# Mutating a minibinder against nucleoside 2-deoxyribosyltransferase

The target is a bacterial nucleoside 2-deoxyribosyltransferase.

Target sequence: MMKIYVASSWRNALQPIAVGALRKAGHEVYDFRHPALGNYGFKWSEIDPDWQKWNNKQYKAALNHDIAQAGYDSDFAAMQWADAFVGVMPFGRSASMEMGWAAGNKKLTIFYLIEHMEPELMVKMFDHICCSMDEVIEALKEAEFPKLSTSSHPIIPREF

Starting minibinder: MKMSREELIDIVAEMLEELIRKVAEENGIDDEDYRDLFAEYIEQFPDFSPDLLRELIKILRRMQ

Here is the predicted structure of the unmutated complex.
Amino acid sequence: MMKIYVASSWRNALQPIAVGALRKAGHEVYDFRHPALGNYGFKWSEIDPDWQKWNNKQYKAALNHDIAQAGYDSDFAAMQWADAFVGVMPFGRSASMEMGWAAGNKKLTIFYLIEHMEPELMVKMFDHICCSMDEVIEALKEAEFPKLSTSSHPIIPREF
Amino acid sequence: MKMSREELIDIVAEMLEELIRKVAEENGIDDEDYRDLFAEYIEQFPDFSPDLLRELIKILRRMQ
């Protein structure tokens, strides 16, 4: 069993489906939309109901607020808790920073291309580039049970 | 088998509703939160390609 942090965007309908599949495969999954029962995550509106009107100075100041610090610490603890990160496309800047942090901190990184994506070179930093959920689950299984060959030899798909 | 895009959407929506209902039951989640989550996802399905919808069916079937 692995502890998985799923990196995606709030409005990505594919994210909850991916979370469900990973849990069915027997993994413990952190879902940032529902980090715990009754917990709906950090909201800027807890600091200021007019947060959407903020200029950059207001945004910068709000990052120093105790509520923002507590929300950050909670999410970052989950990132450190995880054994593996699964990035479920599409996602934006926040999930990209999370995946980059994971790669830099030697967590297992799986980049799931469930939907077509314009090629990006820096995706090469991730340990596994998967085009299906089957590939995601297999990558996790290999990392969990490395008693077979541990070759990282890239497998180029036969069907271009 | 020539399934229409609408038929694929209906299948995915039905399978997702069943999955979410199972998860809500197991975790004691409010029916209202369950319904809102389901509605959010269904709204995005018209933009999905048939290939993506077929992948989703495969994923959801694994979770049965």
């Amino acid at each position: 069993m692995m502890k998985i942090y799923v990196a995606s965007s709030w409005r990505n309908a594919l994210q909850p489906i991916a979370v469900g599949a990973l849990r069915k495969a027997g993994h413990e999954v952190y879902d940032f939309r529902h980090p715990a029962l009754g917990n709906y995550g950090f909201k800027w509106s807890e600091i200021d109901p007019d947060w959407q009107k903020w200029n950059n100075k207001q945004y910068k100041a709000a990052l120093n607020h105790d509520i923002a610090q507590a929300g950050y610490d909670s999410d970052f603890a989950a990132m450190q808790w995880a054994d593996a990160f699964v990035g479920v496309m599409p996602f934006g800047r926040s999930a990209s920073m999370e995946m980059g942090w994971a790669a830099g901190n030697k967590k297992l990184t799986i980049f799931y291309l469930i939907e077509h994506m314009e090629p990006e070179l820096m995706v090469k930093m991730f340990d596994h580039i998967c085009c299906s959920m089957d590939e995601v689950i297999e990558a996790l299984k290999e990392a969990e049970f490395p008693k077979l060959s541990t070759s990282s030899h890239p497998i180029i798909p036969r069907e271009f | 088998m020539k399934m229409s895009r609408e038929e694929l959407i209906d299948i995915v929506a039905e399978m997702l509703e069943e999955l979410i209902r199972k998860v809500a039951e197991e975790n004691g989640i409010d029916d209202e939160d369950y319904r809102d989550l389901f509605a959010e996802y269904i709204e995005q399905f018209p933009d999905f390609s048939p290939d993506l919808l077929r992948e989703l069916i495969k994923i959801l079937r694994r979770m049965q």

All structures and changes in binding described here come from computation, not from experiment.

## 1. Gln44→Arg

Gln44 sits on helix 2 of the binder. The starting design cannot be placed reliably on the target, so the glutamine has no contacts to describe.

Predicted affinity increases greatly, and this candidate becomes the incumbent, the design on which further mutations are made. Arg44 forms a salt bridge with target Glu115. A long, positive side chain meeting a carboxylate probably helps settle the binder in one orientation.

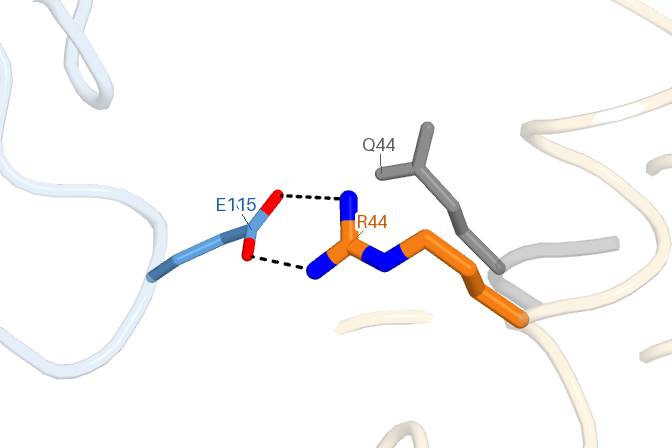
Gln44→Arg beside target Glu115, with the old binder superposed on the new pose (old side chain gray, new one orange, target residues blue). In every panel, a dashed line is a polar contact in that particular model; some don't hold up in repeat predictions, and the text doesn't count them.

## 2. Leu16→Ile/Leu37→Gln/Arg44→Tyr

Binder Leu16, on helix 1, rests against target Ile17. On helix 2, Leu37 contacts target Arg11 and Ala13, while Arg44 pairs with target Glu115.

The candidate comes out far behind in the prediction and has no dependable binding mode. Tyrosine cannot make the salt bridge, and glutamine puts a polar group where leucine was packing. Either could be costly, but the three mutations cannot be separated here.

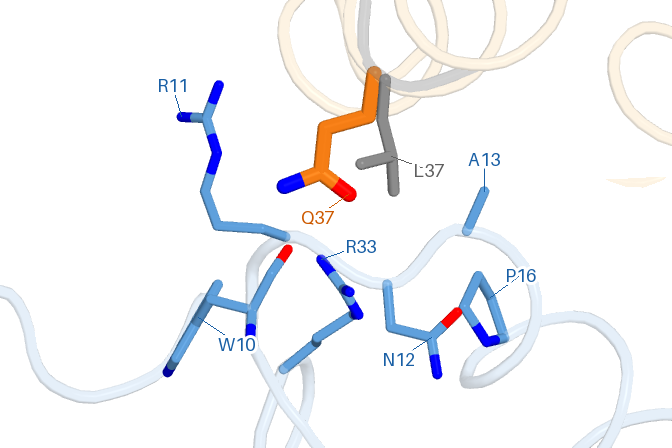
Leu37→Gln, overlaid on the incumbent's pose, near target Arg11, Ala13, Pro16 and Arg33.

## 3. Leu56→Met

Leu56, on binder helix 3, only grazes target Leu14 and Ile114.

The mutation is predicted to be deleterious and is dropped. Met56 lies more firmly against target Leu14, and other parts of the binder pick up contacts with target Ile17, His34 and Tyr40. These gains do not explain the decline.

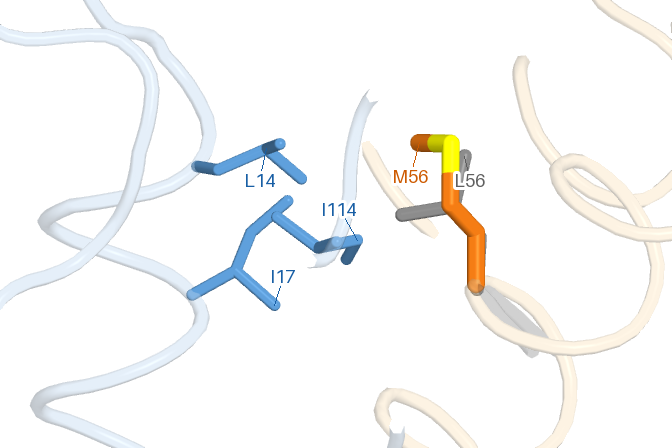
Leu56→Met with target Leu14, Ile17 and Ile114.

## 4. Phe38→Ser/Glu55→Asp/Arg62→Glu

Phe38, on binder helix 2, covers target Ala13, Pro16 and Ile17. On helix 3, Glu55 hydrogen-bonds to the target's Tyr112 and Met133 backbone while lying against its Ile114 and Ser132. Further along that helix, Arg62 forms a salt bridge with target Asp134 and contacts target Ile137.

Predicted affinity decreases sharply, and the binder's position becomes uncertain. Each mutation offers a plausible cause: serine gives up a nonpolar ring, aspartate has less reach, and glutamate at 62 faces another acid.

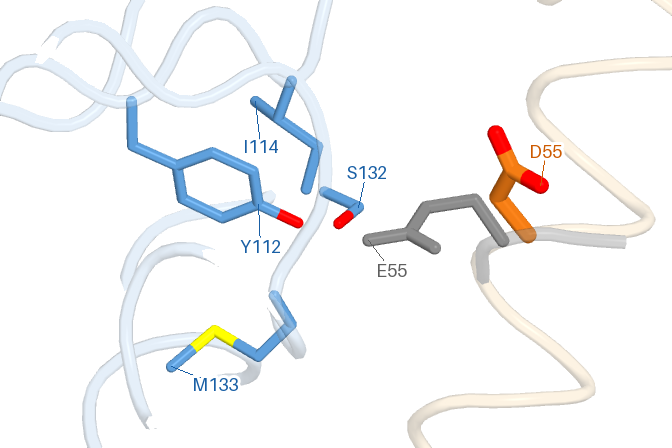
Glu55→Asp with target Tyr112, Ile114, Ser132 and Met133.

## 5. Glu55→Met

Here binder Glu55, with its hydrogen bonds to the target's Tyr112 and Met133 backbone, is changed alone.

The result is a far poorer predicted binder, with no well-defined placement. Methionine is similar in length and could in principle keep the packing, but it is a weak hydrogen-bond acceptor. The site therefore seems to depend on the carboxylate.

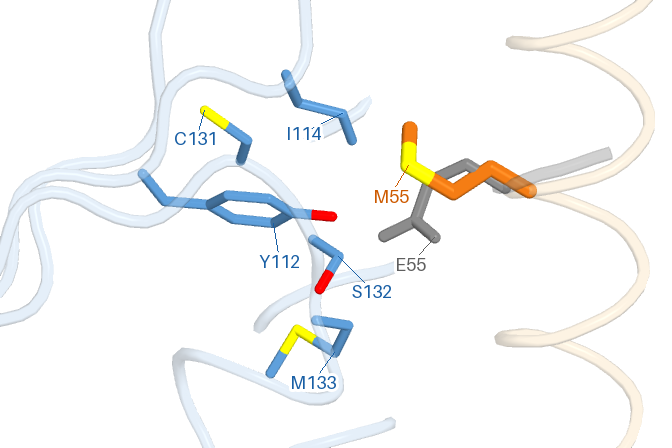
Glu55→Met among target Tyr112, Ile114, Cys131, Ser132 and Met133.

## 6. Met63→Leu

Near the end of binder helix 3, Met63 lies against Ile17, Gly20 and Ala21 of a target helix.

This candidate scores above the incumbent and replaces it. Leu63 touches the same residues, so there is no new partner to credit. Leucine has fewer rotatable bonds than methionine and may cover this nonpolar patch at a smaller entropic cost.

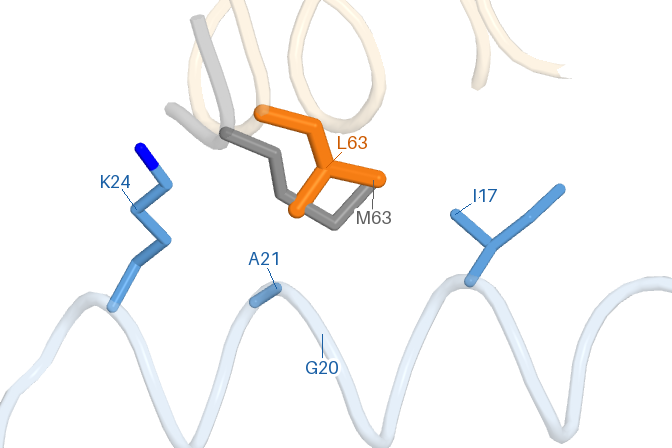
Met63→Leu facing target Ile17, Gly20, Ala21 and Lys24.

## 7. Ile29→Leu/Tyr41→Leu/Leu60→Tyr

Ile29, in the loop after binder helix 1, contacts target Tyr40. Binder Tyr41 on helix 2 meets target Ala13, and Leu60 on helix 3 meets target Ile17.

The combination comes out ahead in the prediction, and all three mutations are carried forward. Leu41 keeps the contact with target Ala13, Leu29 just brushes target His34, and Tyr60 has no consistent partner.

The interface also shifts. Binder Val23 gains target Pro16 and Ile17, and binder Glu26 gains target Gly20, while the binder's Phe38 and Leu63 lose some packing. Better seating of helix 1 may account for the gain, though no single mutation can be credited.

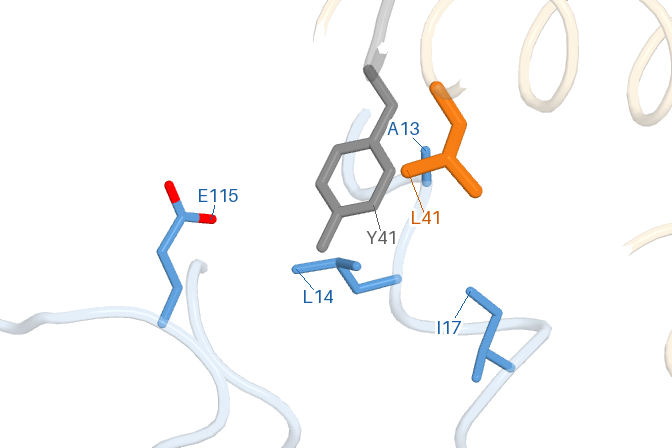
Tyr41→Leu with target Ala13, Leu14, Ile17 and Glu115.

## 8. Asp10→Glu/Phe48→Tyr/Leu52→Ala

Asp10, on binder helix 1, makes no lasting contact, and the loop residue Phe48 skims target Leu14. Leu52, on helix 3, sits against target Leu14, Ile114 and Glu115.

Together the mutations are predicted to be strongly deleterious. Tyr48 adds a hydrogen bond to target Glu115, but Ala52 reaches only target Ile114. Despite a few new contacts elsewhere, the packing just gained by binder Val23 and Glu26 disappears. Trimming Leu52 is a reasonable suspect, although it is not tested alone.

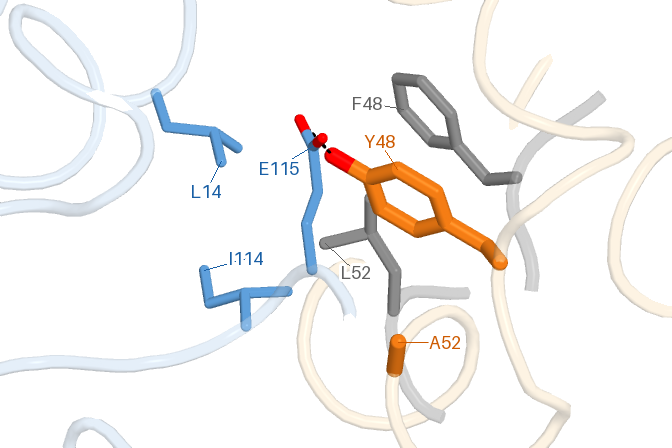
Phe48→Tyr/Leu52→Ala beside target Leu14, Ile114 and Glu115.

## 9. Leu37→Glu

In the incumbent, Leu37 on helix 2 leans on target Ala13.

The mutation is predicted to be neutral, and leucine stays. Glu37 lies against the target's Pro16, forms a salt bridge with its Arg33 and hydrogen-bonds to its His34. Binder Asp33 also gains a hydrogen bond to target Tyr40. However, the new carboxylate is close to target Asp31, and that repulsion, with the cost of shedding water, may cancel the gains.

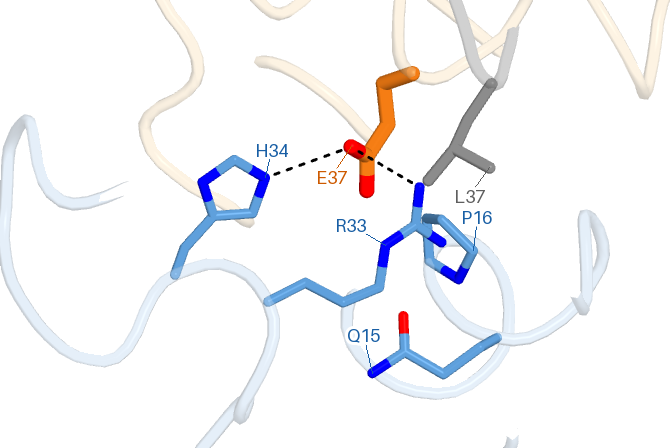
Leu37→Glu near target Gln15, Pro16, Arg33 and His34, with the old binder superposed on the new pose.

## 10. Leu29→Val

The binder's loop residue Leu29 makes only glancing contact with target His34.

Predicted affinity increases, giving a new incumbent. Val29 packs more fully against the histidine, and binder Phe38 recovers target Ala13 and Ile17. The shorter side chain may let the loop and the following helix settle closer to the target.

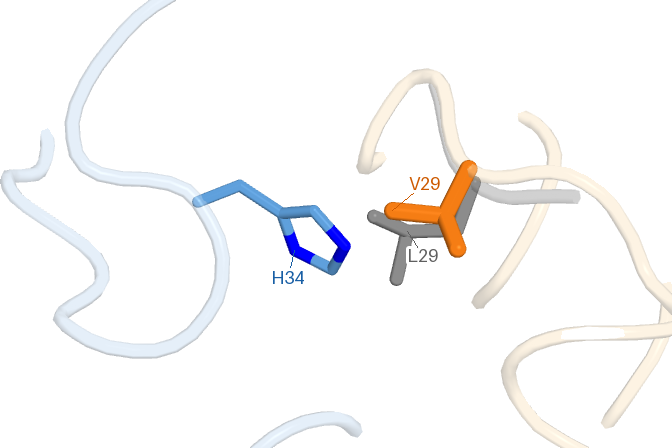
Leu29→Val next to target His34.

## 11. Asn27→Asp

Asn27, on binder helix 1, hydrogen-bonds to the target backbone at Pro16 and Gly20. It also hydrogen-bonds to target Arg23 and touches target Val19.

The candidate scores far below the incumbent. Asp27 holds no stable contact, and its binder neighbours Val23 and Glu26 lose packing too. Aspartate has nearly the same shape as asparagine but lacks the amide NH2 that can donate to backbone carbonyls. That loss probably outweighs any attraction to the nearby arginine.

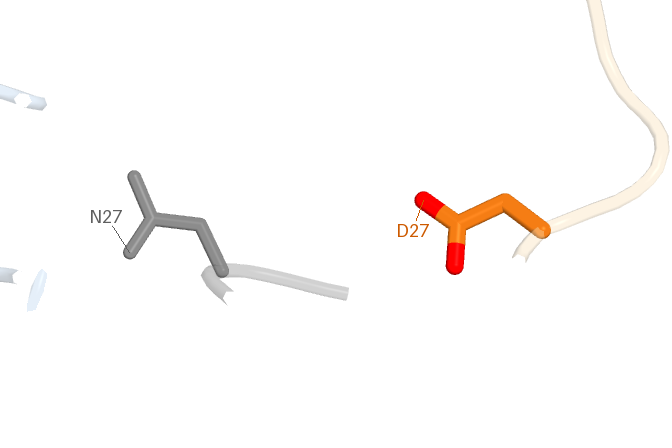
Asn27→Asp, with the old binder superposed on the new pose and no target residue near enough to draw.

## 12. Tyr34→Arg/Leu52→Gly/Lys58→Arg

Tyr34, on binder helix 2, rests on target Pro16. On helix 3, Leu52 contacts target Ile114 and Glu115, and Lys58 just reaches target Asp134.

This is a much poorer predicted binder. Arg34 finds no regular partner, Gly52 scarcely meets target Ile114, and Arg58 only skirts target Ser132 and Asp134. Binder Glu26 also loses contacts with the target helix. Removing two packing side chains is a likely cause, and glycine may weaken helix 3 as well, but their shares are unknown.

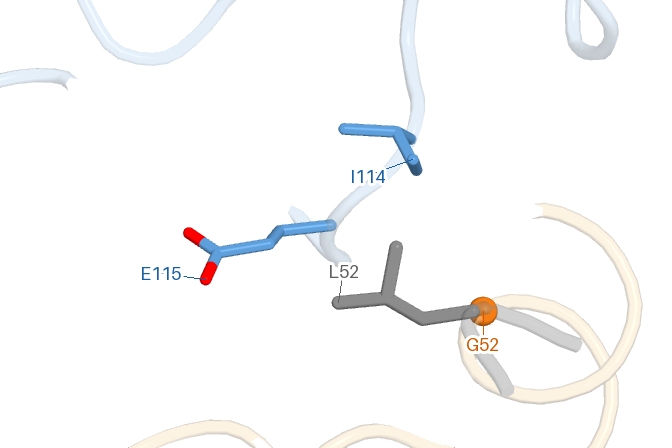
Leu52→Gly with target Ile114 and Glu115.

## 13. Glu55→Leu

Binder Glu55 still bridges the target's Tyr112 and Met133 backbone, tucked against its Ile114 and Ser132.

With leucine, predicted affinity decreases steeply and no trustworthy complex emerges. As with methionine, a nonpolar side chain apparently cannot stand in for the glutamate's hydrogen bonds.

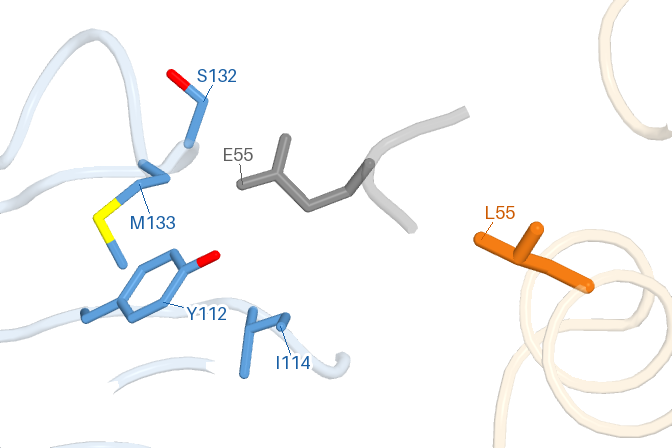
Glu55→Leu, overlaid on the incumbent's pose, with target Tyr112, Ile114, Ser132 and Met133.

## 14. Phe38→Leu

From binder helix 2, the Phe38 ring spans target Ala13, Pro16 and Ile17.

The candidate comes out about level in the prediction, so phenylalanine is retained. Leu38 makes no persistent contact, but binder Ile20 now meets target Ile17, and binder Glu40 meets target Ala13. These replacements may be why the ring is dispensable here.

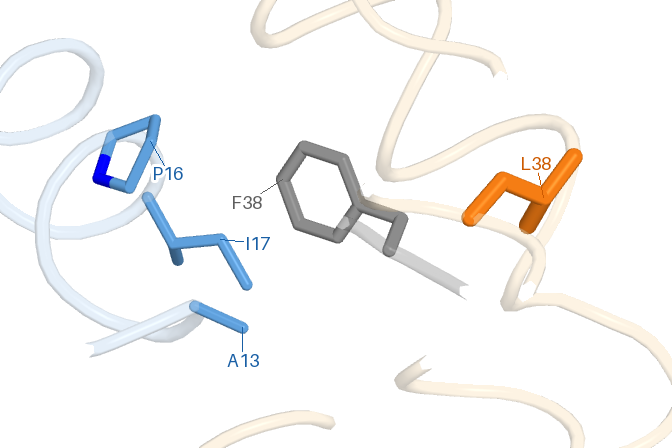
Phe38→Leu with target Ala13, Pro16 and Ile17.

## 15. Leu37→Met/Phe38→Leu/Leu63→Ala

On binder helix 2, Leu37 now contacts target Ala13, Pro16 and Arg33, and Phe38 covers target Ala13, Pro16 and Ile17. On helix 3, Leu63 lies against target Lys24.

The trio falls far behind in the prediction. Met37 keeps the leucine's partners and adds target Arg11, but Leu38 and Ala63 are left with marginal contacts. Binder Val23 and Glu26 lose packing, although helix 1 gains other contacts, including a salt bridge to target Arg23. Since Phe38→Leu alone is neutral, the cost presumably comes from the other mutations or from shrinking two side chains at once.

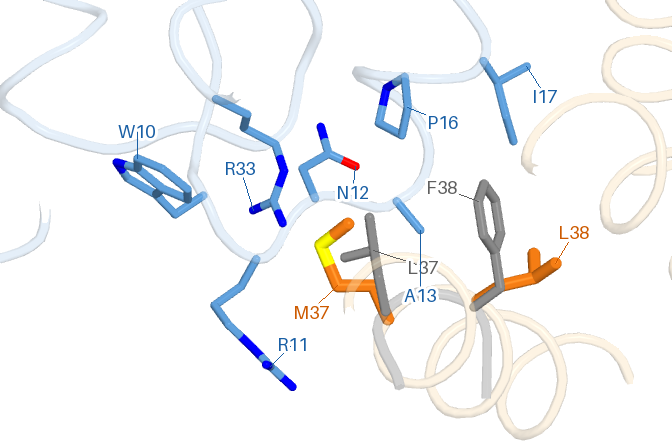
Leu37→Met/Phe38→Leu near target Arg11, Ala13, Pro16, Ile17 and Arg33.

## 16. Arg62→His

Arg62, on binder helix 3, pairs with target Asp134 and lies against target Ile137.

Predicted affinity is essentially unchanged, and arginine stays. His62 instead contacts the target's Ala21, Lys24 and Ala25, with a hydrogen bond to its Ala21 backbone. These interactions appear to make up for the lost salt bridge.

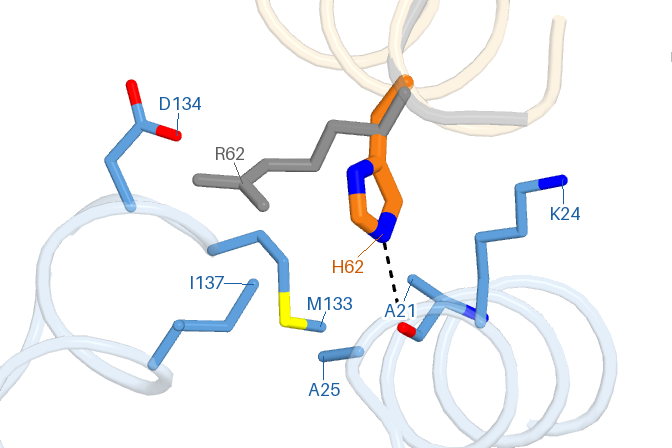
Arg62→His with target Ala21, Lys24, Ala25, Asp134 and Ile137.

## 17. Arg62→Glu

The same binder arginine, still in contact with target Asp134 and Ile137, now becomes glutamate with no accompanying mutation.

The candidate scores far below the incumbent. Glu62 sits close to the like-charged target Asp134, and binder Glu26 and Leu37 lose contacts. A new salt bridge from binder Lys58 to that aspartate does not compensate. Because histidine is tolerated, repulsion is a likelier explanation than the missing arginine alone.

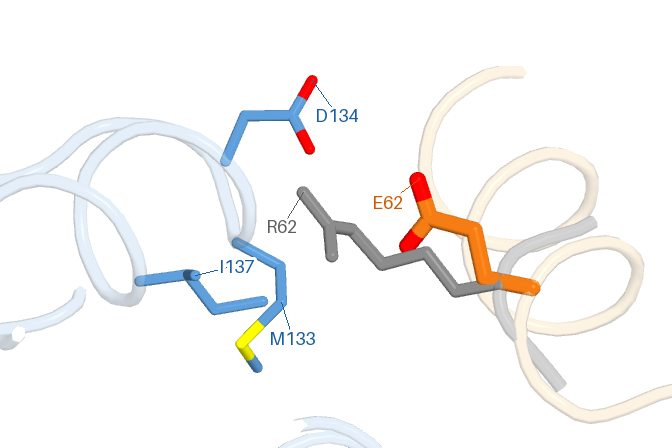
Arg62→Glu with target Met133, Asp134 and Ile137.

## The final design and what the target wants

The best design is candidate 10: MKMSREELIDIVAEMLEELIRKVAEENGVDDEDYRDLFAELIERFPDFSPDLLRELIKIYRRLQ

It carries Ile29→Val/Tyr41→Leu/Gln44→Arg/Leu60→Tyr/Met63→Leu relative to the start. It is a far better predicted binder, with a confidently modelled interface.

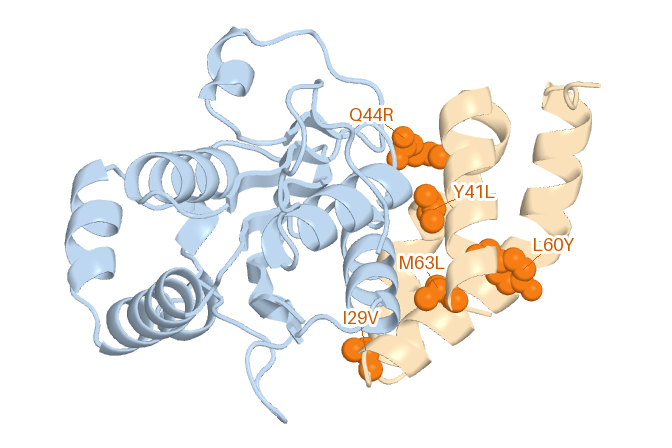
The whole final complex, with the target pale blue, the binder pale orange and the side chains that differ from the start as orange spheres.

The predictions favor three polar anchors on the binder. Arginine at 44 pairs with target Glu115, glutamate at 55 hydrogen-bonds to the target's Tyr112 and Met133 backbone, and asparagine at 27 engages the target backbone at Pro16 and Gly20. Binder position 62 accepts either arginine or histidine.

Around these anchors, they favor mostly nonpolar packing. Binder Val23, Tyr34, Leu37, Phe38, Leu41 and Ile59 cover the target's Ala13, Pro16 and Ile17, while binder Leu52 rests on target Ile114. Valine is preferred to leucine at binder position 29, and leucine to methionine at 56 and 63. Leu37→Glu and Phe38→Leu are each tolerated alone. Binder Glu26 lies along target Gly20, Arg23 and Lys24, and several much poorer candidates loosen that contact.

The predictions argue against aspartate at 27, glutamate at 62 and a nonpolar residue at 55. Very small side chains at 52 or 63 also look risky, though they appear only in combinations. Added contacts, even salt bridges, do not by themselves raise predicted affinity, so a mutation is best judged by what it preserves across the whole interface.